Researcher: The binder covers a surface of a bacterial cupin made of an exposed strand near the N-terminus, a neighbouring loop, and a C-terminal tail rich in proline and valine.

The target sequence is: MSGPLAAQEAKVTELLSKDLTNLPGKEGLMITVEYPPGSSDPIHRHKAHAFVYVLEGSVVMQVRGGKQVTLTPGQTFYEGPDDVHVVGRNASGTKPAKFVVFLVKDKGAPVVVPAQ

The starting design, an 80-residue minibinder, is: GLKVYQVKLTPEEREAVIEKLKSSPNLLASTTFEGKSRPEIYARMYSVRRDGNVYTFYIWPNGTLEYFYMTEEEYERERQ

In silico complex, binder last:
Amino acid sequence: MSGPLAAQEAKVTELLSKDLTNLPGKEGLMITVEYPPGSSDPIHRHKAHAFVYVLEGSVVMQVRGGKQVTLTPGQTFYEGPDDVHVVGRNASGTKPAKFVVFLVKDKGAPVVVPAQ
Amino acid sequence: GLKVYQVKLTPEEREAVIEKLKSSPNLLASTTFEGKSRPEIYARMYSVRRDGNVYTFYIWPNGTLEYFYMTEEEYERERQ
Repeated sequence: MSGPLAAQEAKVTELLSKDLTNLPGKEGLMITVEYPPGSSDPIHRHKAHAFVYVLEGSVVMQVRGGKQVTLTPGQTFYEGPDDVHVVGRNASGTKPAKFVVFLVKDKGAPVVVPAQ
Repeated sequence: GLKVYQVKLTPEEREAVIEKLKSSPNLLASTTFEGKSRPEIYARMYSVRRDGNVYTFYIWPNGTLEYFYMTEEEYERERQ
């Protein structure tokens, strides 16, 4: 039987969206992602430039073919339009984690797409 | 790259699939969104272990379900 650390859903919340008028057809999108203790993100891709800044707790991040890194508050991560995000998880089984992501993407495009 | 499969679900099927995935004892990872400003650009995502594979599902508000899978061995290898 799984303990109380069974996977809880990572939660994505939109903070800000803005047309980037000096970059036709593009928008900036700022979101937060909250990882409950022990939680993981499914594998995904962004058709975007995504800039991550850690706010709370500790997260493990890796793109396919890259190094797996553990990030703490104030540290950053980047994934580009061709990267596949293969690891996104809370590094802690007991404490929540939270990070902000700023994406530069096509207006109206999905935030995530399946890995291909 | 992996093959991505696509299925269109009725609203009832969508609800049932989400509930089944959320409650699966083999659920490995999941993401949902909170807030309502542009729900159409966000998917619910679930990774589940099933029959020696790991399936990753993307479920859209319009009823589109997309997914791919890999073997458990491939899944673990990518995460090293």

Modeller: All the complexes here are computer models, and the binding outcomes are predicted from them, not measured.

Researcher: The binder's Ser37, in a loop, hydrogen-bonds to the target's Glu14. Is S37R an upgrade or a downgrade?

Modeller: Neither; the prediction is a sideways move. Arg37 forms a salt bridge with Glu14, but the binder's Glu34 loses one with the target's Lys11, so the two may cancel. Serine stays.

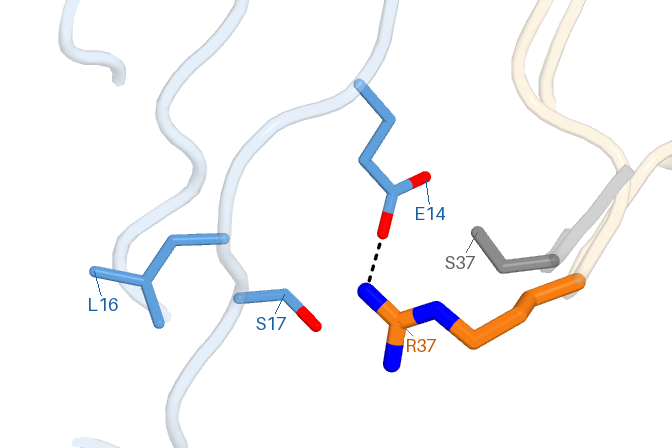
S37R beside the target's Glu14, Leu16 and Ser17, with the old side chain gray, the new one orange and target residues blue. Throughout, dashed lines are the polar contacts of just the one model drawn; only those that persist from model to model count as bonds in the text.

Researcher: Next door, the binder's Arg38 pairs with the target's Glu27 and lies near its like-charged Lys105. What is R38K likely to do to binding?

Modeller: Likely nothing, by the prediction. Lysine keeps the Glu27 salt bridge, so either positive side chain seems to serve. Arginine stays.

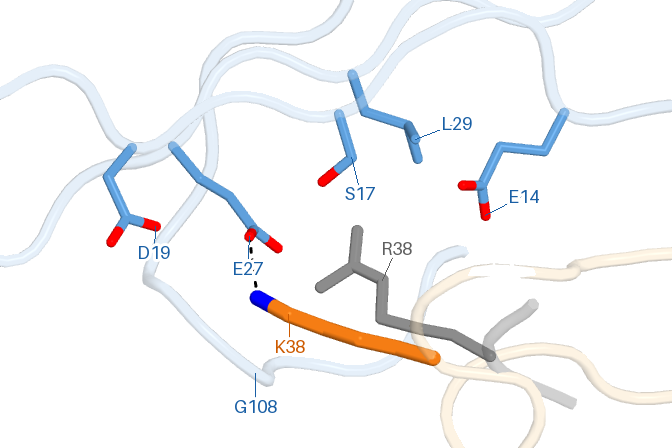
R38K with the target's Glu14, Glu27 and Leu29.

Researcher: Glu78, in the binder's second helix, lies against the target's Arg64 and forms a salt bridge with it. Is the E78Q mutant stronger or weaker than the running best?

Modeller: It is predicted to be about on par, and isn't kept. Gln78 still rests on Arg64 without the charge pairing, which suggests that this bridge adds little.

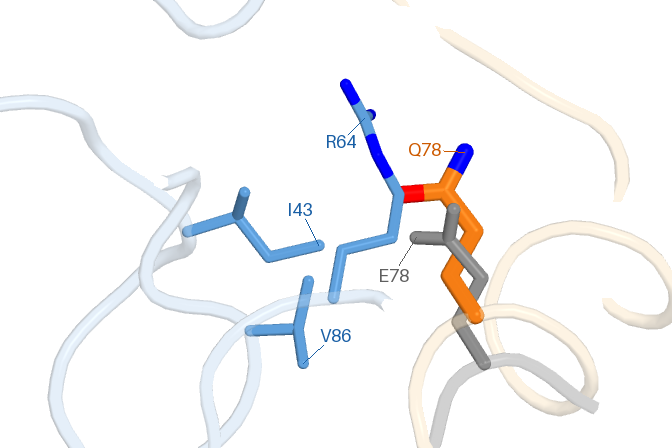
E78Q with the target's Ile43, Arg64 and Val86.

Researcher: The binder's loop residue Phe33 only grazes the target's Val12. Say we make F33Y: gain, loss or no real change?

Modeller: A predicted gain, and this mutant becomes the running best. Tyr33 settles against Val12. A better-seated ring probably helps, though the contacts show no specific role for the added hydroxyl.

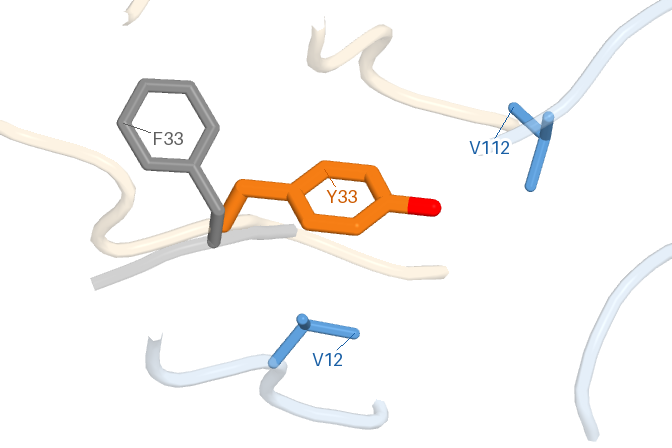
F33Y with the target's Val12 and Val112.

Researcher: In this background, the binder's Glu78 pairs with the target's Arg64 and touches its Val86. Is E78Q affinity-enhancing, affinity-reducing or affinity-neutral here?

Modeller: Affinity-neutral in the model. Gln78 keeps the Val86 contact and gives up the salt bridge, so the charge again looks dispensable. The running best keeps glutamate.

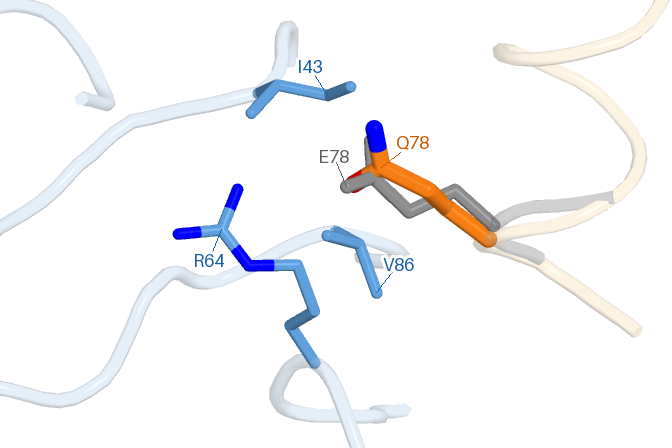
E78Q in the Tyr33 background, with the target's Arg64 and Val86.

Researcher: The binder's Thr32, on its second strand, touches the target's Glu9 and Lys11 and makes backbone hydrogen bonds with Ala10 and Val12. Its helical Arg79 contacts the target's Gln68, Val86 and Val87. How would you describe the impact of T32V with R79Q?

Modeller: Positive, most likely, and both edits enter the running best. In the model, Val32 keeps the backbone bonds and the Glu9 contact, while Gln79 hydrogen-bonds with the target's Val86 and Arg89. The binder's Arg38 also gains a salt bridge to the target's Glu14. Valine favors strands, and glutamine removes a positive charge near Arg89. Either could help, but neither edit can be credited alone.

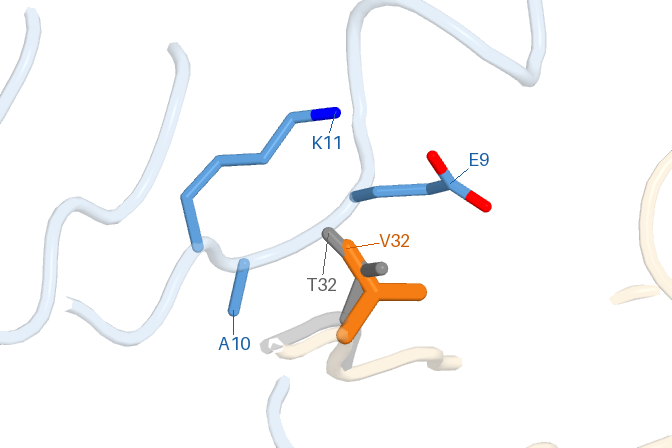
T32V with the target's Glu9, Ala10 and Lys11.

Researcher: Ser47, on the binder's third strand, makes only glancing contact with the target's Pro42 and Ile43. Is S47D an upgrade or a downgrade?

Modeller: A large predicted downgrade, so it is dropped. Asp47 presses against Pro42 without finding a charge partner. The likely cost is stripping water from a carboxylate beside nonpolar residues, perhaps with repulsion from the target's Asp41.

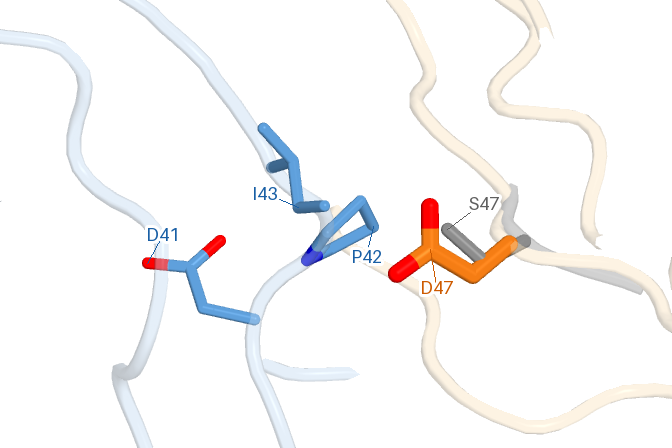
S47D with the target's Asp41, Pro42 and Ile43.

Researcher: Ala29, on the binder's second strand, nestles against the target's Ser40, Asp41 and Pro42. What is A29F likely to do?

Modeller: Likely diminish binding, and sharply, according to the prediction. Phe29 touches Ser40 and Pro42 but loses Asp41, and the binder's Ser30 loses its backbone hydrogen bond to Ser40. The ring seems too big to let the chains lie close. Alanine stays.

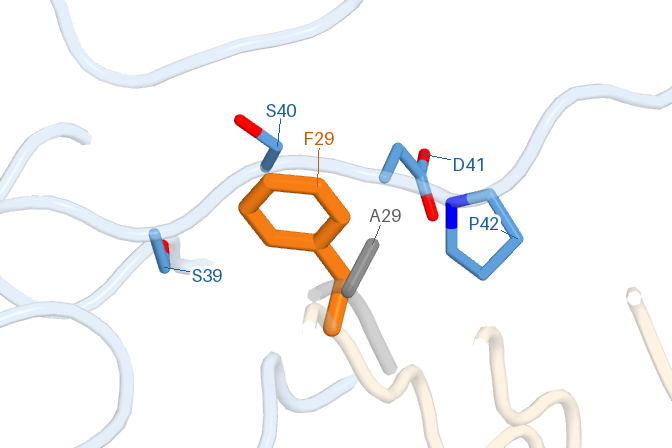
A29F with the target's Ser40, Asp41 and Pro42.

Researcher: The binder's Ser30 touches the target's Glu9 and makes backbone bonds with Ala10 and Ser40. Its Met45, on the third strand, rests on the target's Pro42, His44 and Val112. Is the mutant with S30M and M45L stronger or weaker than the running best?

Modeller: Predicted weaker, so neither edit is kept. Met30 reaches the target's Gln8 but loses the Ala10 bond, and the shorter, branched Leu45 no longer touches His44. Poorer strand pairing or poorer packing could each be responsible.

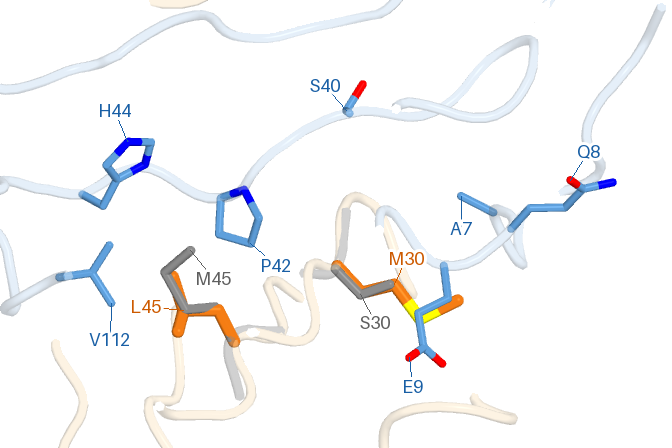
S30M and M45L with the target's Gln8, Glu9, Ser40, Pro42, His44 and Val112.

Researcher: Back to the binder's Ala29, against the target's Ser40, Asp41 and Pro42. With A29E, is there a gain, a loss or no real change?

Modeller: A large predicted loss, and alanine stays. Glu29 touches all three residues, yet the bond from the binder's Ser30 to Ser40 disappears, as it does with phenylalanine. Size is the probable shared cause, and an acid beside Asp41 may add to it.

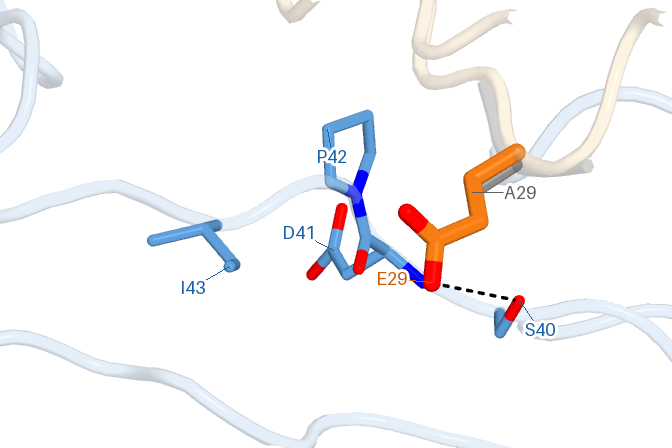
A29E with the target's Ser40, Asp41, Pro42 and Ile43.

Researcher: The binder's Tyr33 now lies on the target's Val12 and Thr13, while Trp60, on its fourth strand, skims the target's Pro110, Val112 and Pro114. How would you categorise Y33M with W60I?

Modeller: Affinity-reducing in the prediction, so both are discarded. Met33 touches the target's Val12, Val111 and Val112, but Ile60 has no lasting contact, and the binder's Tyr42 comes off Val12. Losing either broad aromatic surface might explain the result.

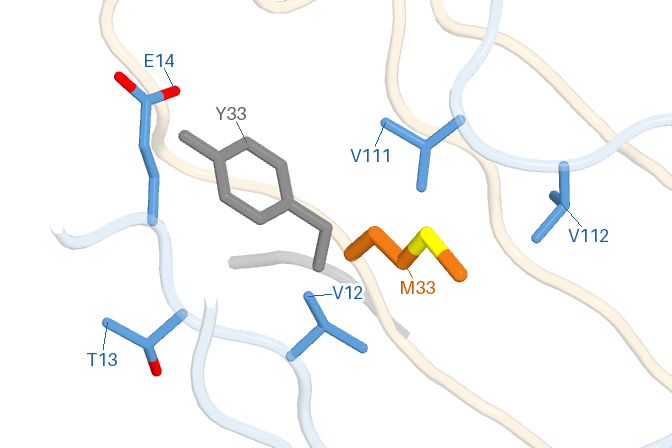
Y33M with the target's Val12, Thr13, Val111 and Val112.

Researcher: Phe68, on the binder's fifth strand, rests on the target's Ile43 and Ala115. What impact would F68G have?

Modeller: Negligible, most likely, and phenylalanine stays. Gly68 makes no persistent contact in the model, so the ring may contribute little. Alternatively, the binder's Glu34 may compensate through regained contacts with the target's Lys11 and Val12.

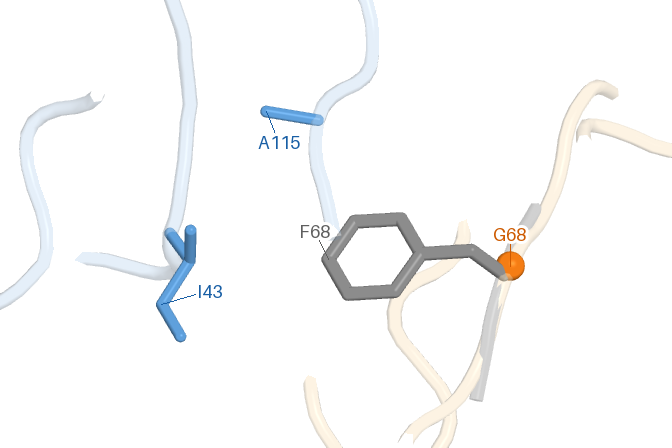
F68G with the target's Ile43 and Ala115.

Researcher: The binder's Arg38 bridges to the target's Glu14 and Glu27, and its Gln79 hydrogen-bonds with the target's Val86 and Arg89. Is R38W with Q79D an upgrade or a downgrade?

Modeller: A large downgrade in predicted binding, and neither is kept. Trp38 merely leans on Glu27, with both salt bridges gone. Asp79 gains a salt bridge to Arg89 and contacts the target's Gln68 and Val87. The lost positive charge is a plausible cause, but this mutant can't separate the edits.

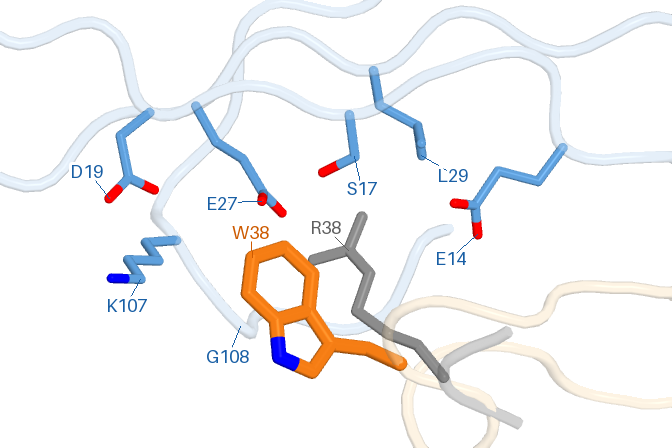
R38W with the target's Glu14, Glu27, Leu29 and Gly108.

Researcher: Take the binder's Gln79 alone, with those bonds to the target's Val86 and Arg89. What is Q79G likely to do?

Modeller: Likely nothing, the model suggests, so glutamine stays. Gly79 makes a backbone bond with the target's Gln68, and the binder's Gln80 takes over the bond to Val86. This end of the binder appears able to swap partners cheaply.

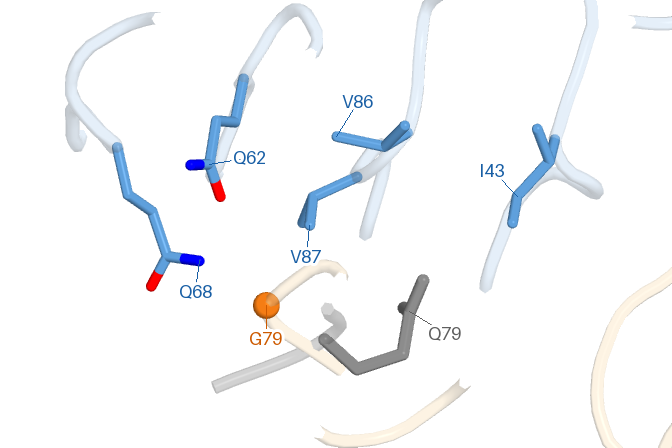
Q79G with the target's Gln68, Val86 and Val87.

Researcher: Glu66, on the binder's fifth strand, lies against the target's Pro114. Is the E66L mutant stronger or weaker than the running best?

Modeller: Predicted stronger, and it becomes the running best. Leu66 keeps the Pro114 contact, and the binder's Tyr58 adds one with the target's Val113. A hydrocarbon side chain probably suits the proline ring better than a carboxylate with no partner.

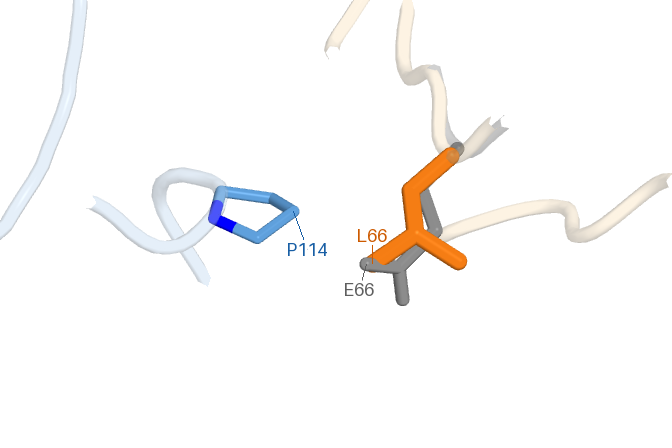
E66L with the target's Pro114.

Researcher: In this design, the binder's Arg38 has its salt bridge to the target's Glu27. Say we introduce R38L: gain, loss or no real change?

Modeller: A predicted loss, so arginine stays. Leu38 touches the target's Gly108 but cannot pair with Glu27. Since lysine is tolerated and the tryptophan-containing mutant fares badly, positive charge seems to be what matters here.

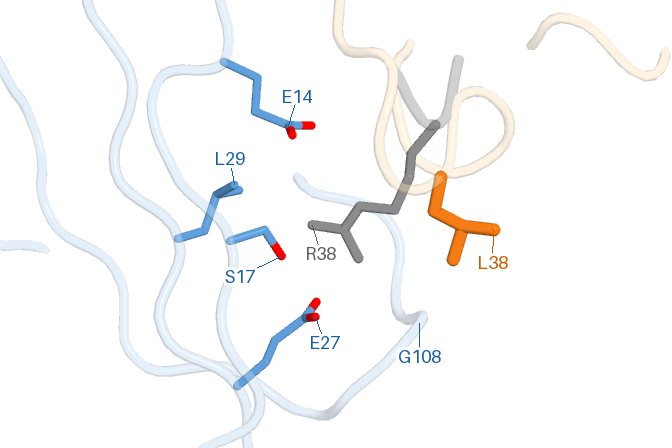
R38L with the target's Glu14, Glu27 and Gly108.

Researcher: Which design comes out best overall?

Modeller: The one carrying T32V, F33Y, E66L and R79Q. It is predicted to bind far better than the start, with a confidently modelled interface.

Its sequence is: GLKVYQVKLTPEEREAVIEKLKSSPNLLASTVYEGKSRPEIYARMYSVRRDGNVYTFYIWPNGTLLYFYMTEEEYEREQQ

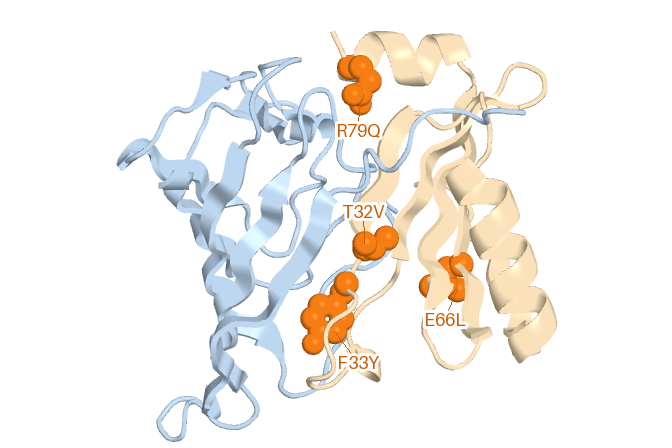
The whole final complex, with the target pale blue, the binder pale orange and side chains that differ from the start as orange spheres.

Researcher: What does this target want from a binder?

Modeller: The predictions favor a close-fitting strand at binder positions 29 to 32, with backbone bonds to the target's Ala10, Val12 and Ser40. Binder position 29 should be small, like alanine, and serine at 30 with valine at 32 preserves the pairing.

Around that strand, they favor nonpolar and aromatic packing: binder Tyr33 on the target's Val12, and binder Leu66 on the target's Pro114. The binder's Ile41, Tyr42, Met45 and Tyr58 also cover the target's tail, though none is tested alone. Binder position 38 does best with arginine or lysine facing the target's Glu27, whereas binder positions 37, 68, 78 and 79 look more forgiving.

The models argue against bulk at binder position 29, an acid at 29 or 47 beside the target's Asp41 and Pro42, and a hydrophobic replacement for the positive charge at binder position 38.